# Side-chain preferences of a nanobody against an XRE family regulator

The target is a DNA-binding transcriptional regulator of the XRE family from Bacillales, possibly represented here by a single domain. Its site combines helical surface with loops and mixes hydrophobic and charged side chains. The binder is a nanobody, with binding loops CDR1, CDR2 and CDR3.

Target sequence: MSLGSTISKKRKSLKLSQEYVAEQLGVSRQAVSKWEKNQSEPSTLNLIKLADLFDSDIGELVSPSDNAEEQKDAKTQLDRGQKDIKM

Starting nanobody: EVQLVESGGGLVQPGGSLRLSCAASGFNLYGYIISWVRQAPGKGLEWVSYILSLLDLINYADSVKGRFTISRDNSKNTLYLQMNSLRAEDTASYYCARGLSLDPRKRVWGQGTLVTVSS

Backbone model:
């Protein structure tokens, strides 16, 4: 199953709209639609956010990462967002 | 059944150490983001640390950096939080949770383990 099909299947099983997923990730609805159609690939950061939103194992969405710089950038953005969360 | 169970809390003097455990069952920790979160008596929830083992991503809140270390034992499907140089301000119930959100309605959470740092 392709990554795009996997994203679409998980989103639909959770009864989430593309608009809701886009809003939660801070991307456009068009970006989510393109991912689901395999017309583009999500960044590592967006894959982590998708897995978190879907409450799923990220290994189902990614191969082991080949790009240390992309992982480092994803960590930086994740850390910044986490430090802003207060409840 | 998906569960997280925390253990290892107790009473400790300032400057002391404790190691908390978070044992997972019903899922493999390796590909999930797992967070340590704490709640001091009468206060709100505070994020402490997260780990995503598959991508080797780990970070800590500024208030605990250098004193707390998160680690894992994949053979036991268990995470640990080593807490050193404990302070009175670290007194809290400590929870592990699946995901980054502090919203307990949207996450698998453990029952918590109480850490009391007092003379």

Numbering runs sequentially along each chain and follows no antibody scheme. All structures and binding outcomes here come from prediction, not from measurement. Each trial mutates the parent sequence, meaning the best nanobody so far, and is compared with it.

## Binder loops around target Ile48, Asp52 and Ile58

The first trial combines I33H in CDR1 with L102I in CDR3. Ile33 rests against target Asp52, and Leu102 against target Ile85 and Met87. The variant's predicted affinity comes out far behind the parent's. His33 keeps the Asp52 contact and adds a hydrogen bond to the backbone of target Ile48, but Ile102 finds no lasting partner and binder Tyr32 loses its hydrogen bond to target Asp57. These losses may outweigh the new bond, though either mutation could be responsible.

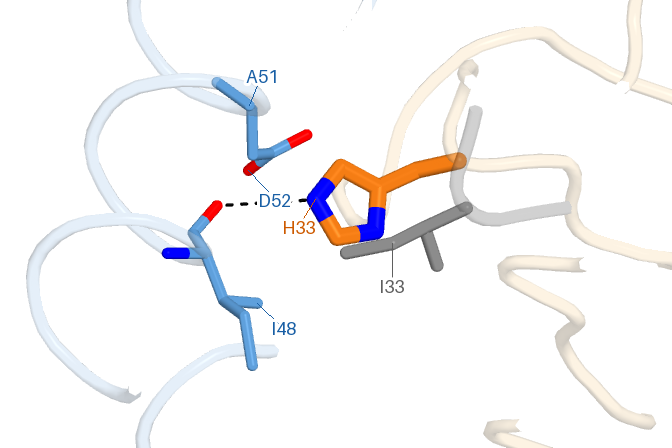
I33H near target Ile48, Ala51 and Asp52, with the old side chain gray, the new one orange and target residues blue. Only one of the repeated predictions is pictured each time, with dashes for its possible hydrogen bonds; the text counts only contacts that most of the models share.

L52S and L54F alter CDR2, where Leu52 touches target Ile48 and Ile58, and Leu54 touches the same Ile58. The pair is predicted to leave the binder far less able to bind. The pose shifts: Phe54 meets target Ile58 and Gly59, Ser52 only grazes that isoleucine, and binder Ile33 leaves target Asp52. A small polar serine plausibly leaves the hydrophobic patch poorly covered, although its effect is not isolated.

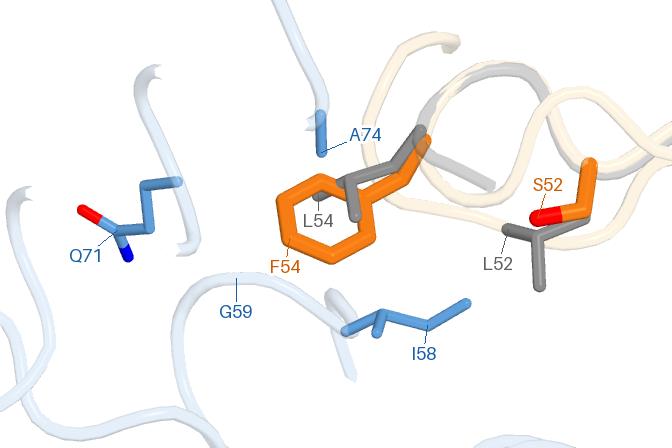
L52S and L54F near target Ile58, Gly59, Gln71 and Ala74, with the old binder laid onto the new pose.

I33Y alone replaces the isoleucine beside target Asp52. The variant is predicted to bind much worse. No reliable complex emerges, so there are no contacts to read, but together with the histidine result this suggests that position 33 accommodates rings poorly.

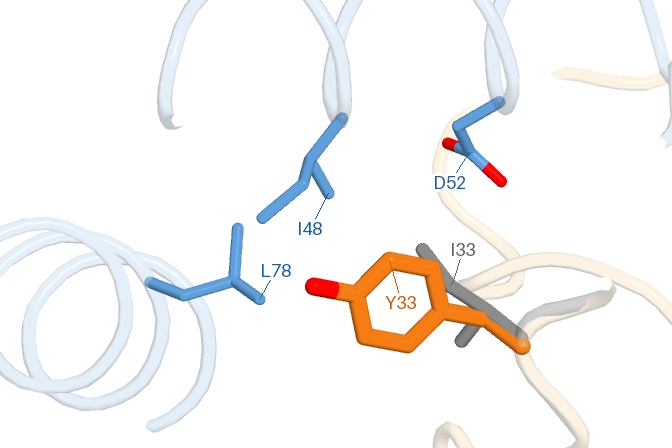
I33Y laid onto the parent's pose, near target Ile48, Asp52 and Leu78.

L55V and L57E replace CDR2 leucines that touch target Ile48 and Lys75, respectively. The predicted outcome is a large loss of affinity, and the binder cannot be placed with confidence. Glutamate might in principle pair with the lysine, but shortening one leucine and charging the other probably removes too much nonpolar surface.

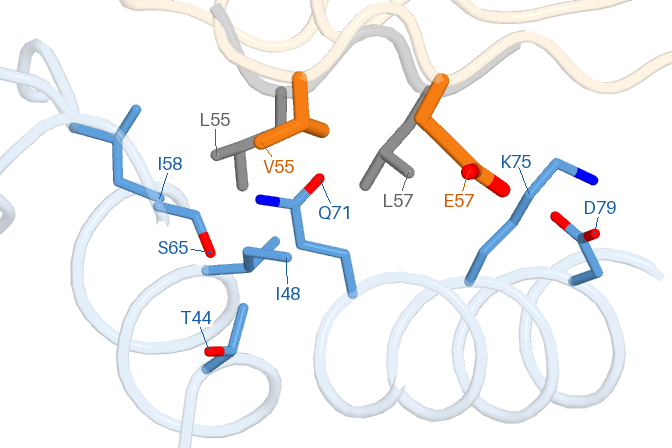
L55V and L57E laid onto the parent's pose, near target Thr44, Ile48, Ile58, Gln71 and Lys75.

N59H changes a CDR2 asparagine hydrogen-bonded to target Asp79, while G99R changes a CDR3 glycine that just brushes target Asp52. Together they produce much looser predicted binding, with no dependable pose. Both add bulk, so crowding at either position is a possible cause.

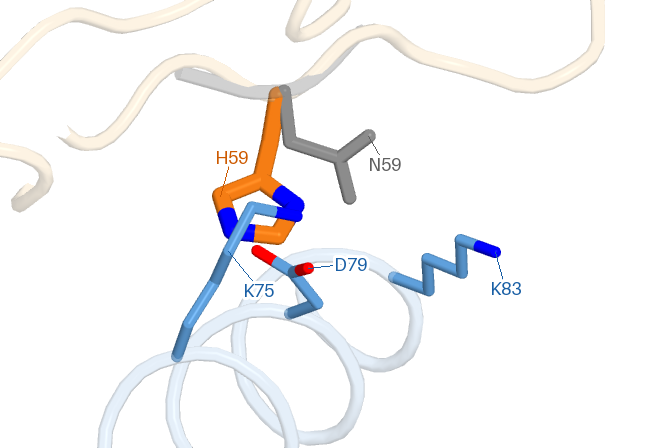
N59H laid onto the parent's pose, near target Lys75, Asp79 and Lys83.

## CDR1 and CDR2 along the target's Ser56–Ile58 stretch

Y32F comes with D56G. Tyr32 lies against target Ser56 and Asp57 and hydrogen-bonds to the latter's backbone, whereas binder Asp56 has no regular partner. Predicted affinity comes out about even with the parent's. Phe32 retains the packing without the bond, and Gly56 also stays out of contact, suggesting that the ring matters more than its hydroxyl. The parent is kept.

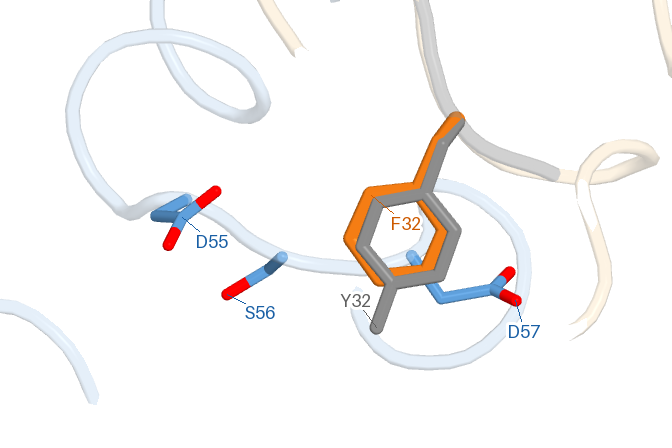
Y32F near target Asp55, Ser56 and Asp57, with the old binder laid onto the new pose.

L52F replaces only the leucine lying against target Ile48 and Ile58. It is expected to leave the binder far less able to bind, and the modelling yields no trustworthy complex. Since phenylalanine is also hydrophobic, this position appears to demand a particular size and shape.

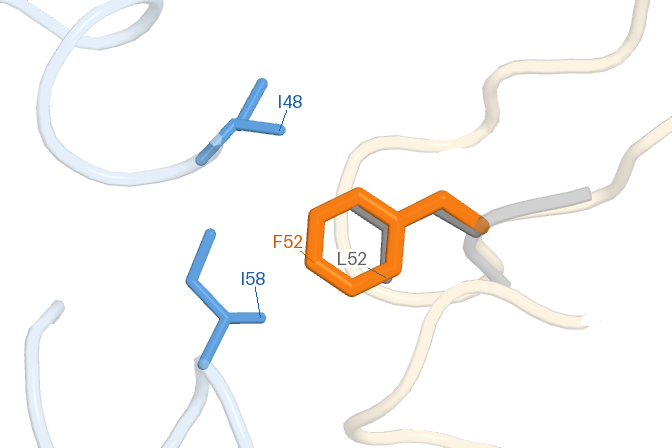
L52F laid onto the parent's pose, near target Ile48 and Ile58.

L54Y and L55Y replace the leucines touching target Ile58 and Ile48, respectively. This variant is predicted to bind better and becomes the parent sequence. Tyr54 covers target Ile58, Gly59 and Val62, and Tyr55 spans target Thr44, Ile48, Ile58 and Gln71. The rings seem to reach surface that the leucines leave uncovered, although their separate contributions are unknown.

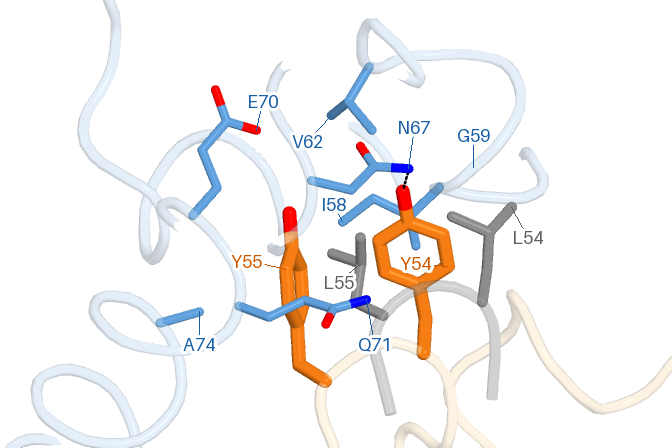
L54Y and L55Y near target Ile58, Gly59, Val62, Gln71 and Ala74.

Y32F is next tested alone, in a parent whose Tyr32 touches target Ser56 and Asp57 without a clear hydrogen bond. The prediction is essentially no change in affinity. Phe32 makes the same contacts, consistent with a dispensable hydroxyl, and the parent stands.

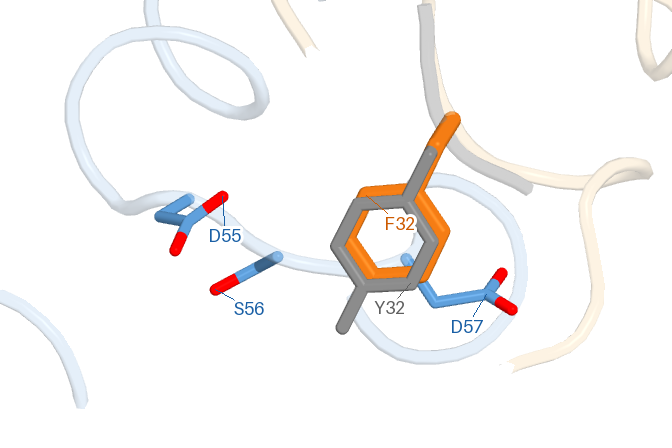
Y32F near target Asp55, Ser56 and Asp57.

## The acidic patch and the target's C-terminal tail

S101K replaces a CDR3 serine in marginal contact with target Met87. It produces tighter predicted binding and is carried forward. Lys101 forms a backbone hydrogen bond with target Asp52, and binder Arg107 gains a salt bridge to target Asp55. Added positive charge may suit this acidic patch, but the lysine has no salt bridge of its own, so the benefit may lie in how the loop sits.

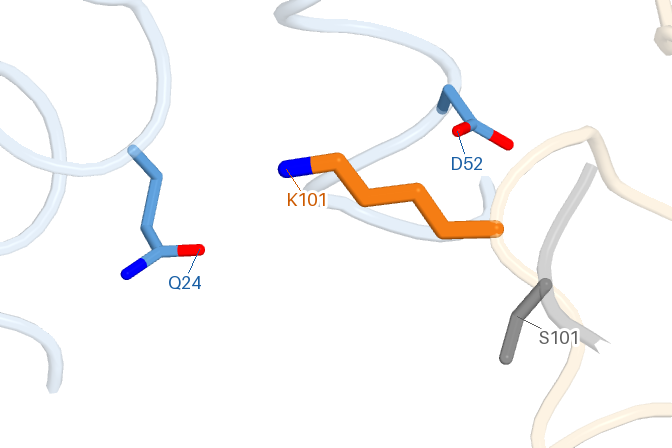
S101K near target Gln24 and Asp52, with the old binder laid onto the new pose.

Y32V and L52M alter the ring against target Ser56 and Asp57 and the leucine against target Ile48 and Ile58. Predicted affinity falls far behind the parent's, and no convincing pose is found. Valine lacks the ring's broad face and methionine lacks leucine's branching, so either could spoil the fit.

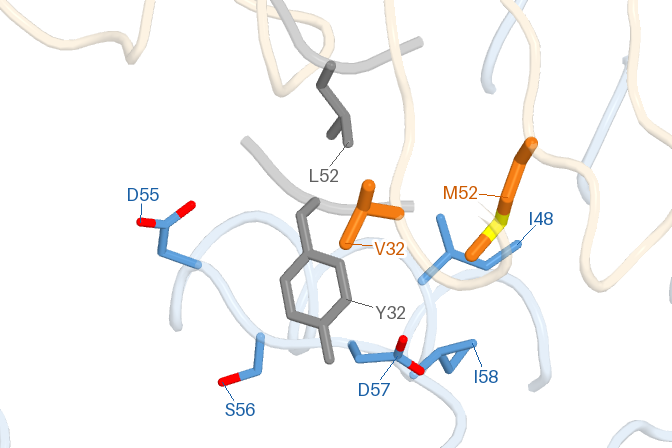
Y32V and L52M near target Ile48, Asp55, Ser56, Asp57 and Ile58.

K106N and R107H change neighbors in CDR3. Lys106 has no persistent contact, while Arg107 forms salt bridges with target Asp52 and Asp55 and bonds to the Asp52 backbone. The pair is expected to leave the binder less able to bind. Neither new residue engages the target. Histidine is shorter than arginine and mostly neutral, making the lost salt bridges the likelier cause.

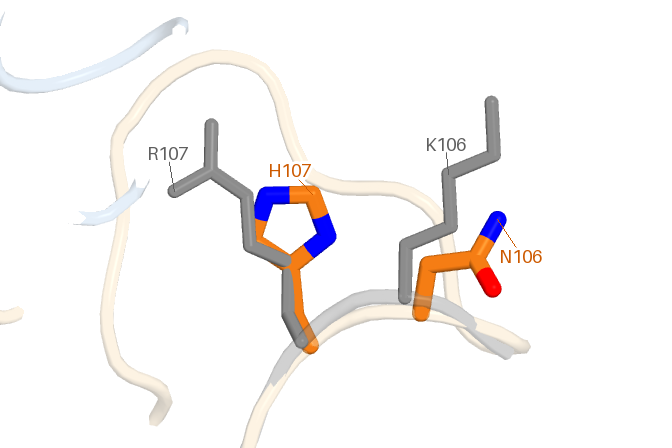
K106N and R107H, with the old binder laid onto the new pose and no target residue close enough to draw.

Y54F removes the hydroxyl from the ring covering target Ile58, Gly59 and Val62, and P104R replaces a CDR3 proline with no stable partner. The variant is computed to bind more tightly, and both mutations enter the parent. Phe54 keeps the same contacts. Arg104 lies against target Met87 and pairs backbone to backbone with target Lys86, which proline, lacking an amide hydrogen, is less able to do. Framework residues Val37 and Leu45 now meet target Ile85, and framework Trp47 meets target Lys83. A better-seated tail may explain the gain, though neither mutation is tested alone.

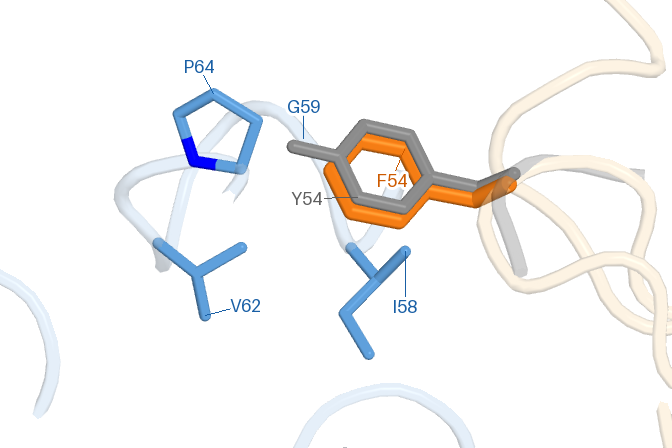
Y54F near target Ile58, Gly59, Val62 and Pro64, with the old binder laid onto the new pose.

## Contacts across the three binder loops

Y32F is tried in this parent, where Tyr32 touches target Ser56 and Asp57 and bonds to the Asp57 backbone. Predicted affinity is about unchanged, and the parent is retained. Phe32 preserves the packing, while that bond and the contact between binder Asp103 and target Lys86 disappear, apparently at little cost.

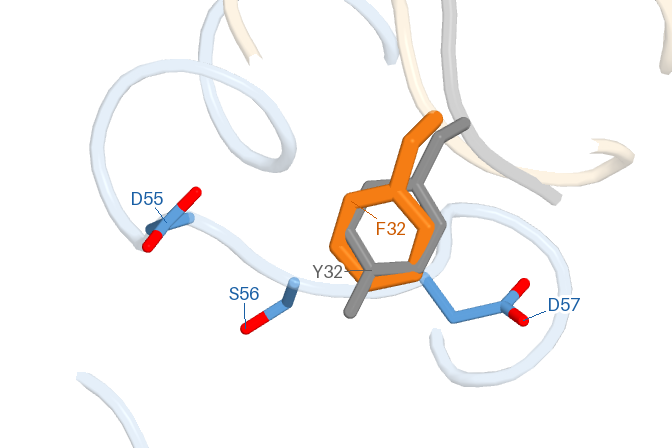
Y32F beside target Asp55, Ser56 and Asp57.

G31A changes a CDR1 glycine whose backbone bonds to that of target Ile58, and L57F changes the leucine against target Lys75. Together they produce tighter predicted binding and define the new parent. Ala31 keeps the bond and adds contact with target Asp57, while Phe57 reaches target Ile48, Gln71, Ala74 and Lys75. Broader packing from one or both seems to outweigh the loss of the hydrogen bond between binder Asn59 and target Asp79.

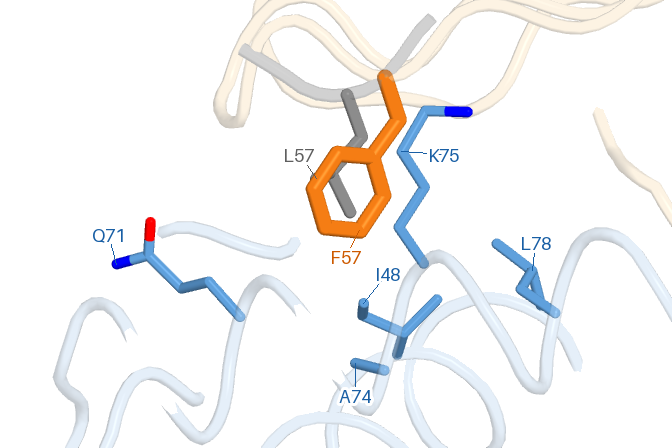
L57F near target Ile48, Gln71, Ala74, Lys75 and Leu78.

N59L and R107H replace the asparagine against target Asp79 and the arginine bridging target Asp52 and Asp55. Predicted affinity comes out far behind the parent's. Leu59 still touches Asp79, but His107 is disengaged and binder Phe57 loses target Ala74. The missing salt bridges are again implicated, and a nonpolar leucine beside a carboxylate may add to the cost.

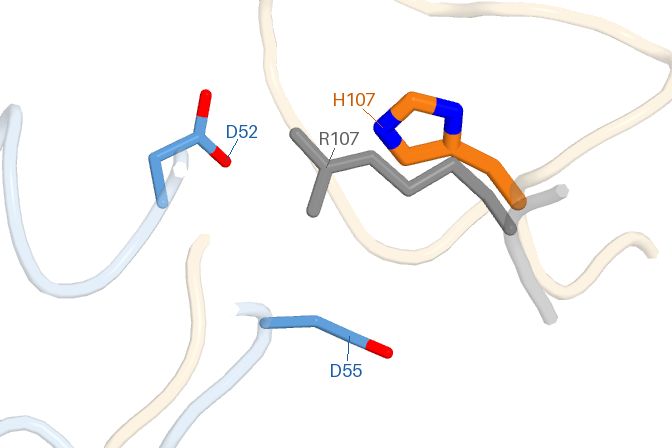
R107H near target Asp52 and Asp55.

Y32K is paired with L100I. Tyr32 lies along target Ser56 and Asp57, while Leu100 touches target Leu78 and Lys83 and makes a backbone hydrogen bond to target Asp52. The variant is expected to bind far less well. Lys32 forms salt bridges with target Asp55 and Asp57 but leaves Ser56, and Ile100 keeps its other contacts but loses Lys83. Binder Leu45 and Tyr55 also lose target Ile85 and Asp66, respectively. The new charge pairs apparently cannot offset the lost packing.

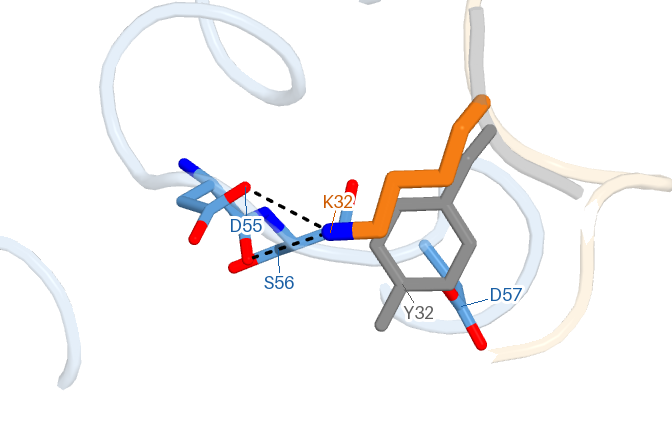
Y32K near target Asp55, Ser56 and Asp57.

G99R and D103Q replace the glycine skimming target Asp52 and the aspartate against target Lys86. The variant is predicted to bind much worse, and its placement is unresolved. Both variants containing Arg99 behave this way, hinting at limited room, although neither isolates it and removing an acid beside Lys86 could also matter.

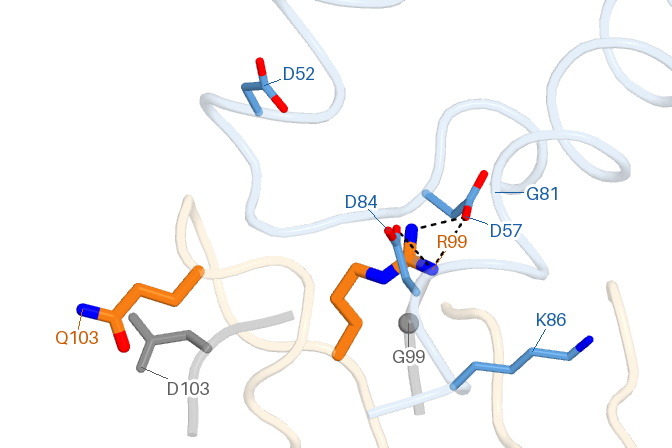
G99R and D103Q laid onto the parent's pose, near target Asp52, Asp57, Gly81, Asp84 and Lys86.

## What the target wants from a binder

The best design carries G31A, L54F, L55Y, L57F, S101K and P104R. Its modelled interface is confident, and it is predicted to bind far better than the starting nanobody.

Final nanobody: EVQLVESGGGLVQPGGSLRLSCAASGFNLYAYIISWVRQAPGKGLEWVSYILSFYDFINYADSVKGRFTISRDNSKNTLYLQMNSLRAEDTASYYCARGLKLDRRKRVWGQGTLVTVSS

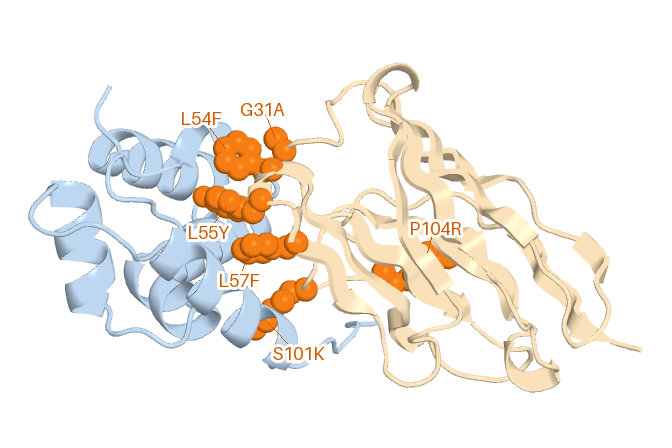
The final complex, with the target pale blue, the binder pale orange and side chains that differ from the start as orange spheres.

The predictions favor broad hydrophobic coverage of target Ile48, Ile58 and their surroundings, with aromatic rings at binder positions 54, 55 and 57 and leucine at 52. In CDR1, they favor isoleucine at 33 and either tyrosine or phenylalanine at 32, and accommodate alanine at 31.

At target Asp52 and Asp55, they favor a basic CDR3 that retains Arg98 and Arg107 and adds Lys101. The target's tail is best served in these models by backbone pairing with binder Leu102 and Arg104, together with hydrophobic framework residues around target Ile85.

The clearest substitutions to avoid are tyrosine at binder position 33 and phenylalanine at 52, each unfavorable alone. Evidence from paired mutations also argues against losing the ring at 32, trimming or charging the hydrophobic CDR2 residues, enlarging Gly99, or replacing Asn59, Leu100, Leu102 or Arg107. An added hydrogen bond or salt bridge is no assurance of better predicted binding when packing is lost with it.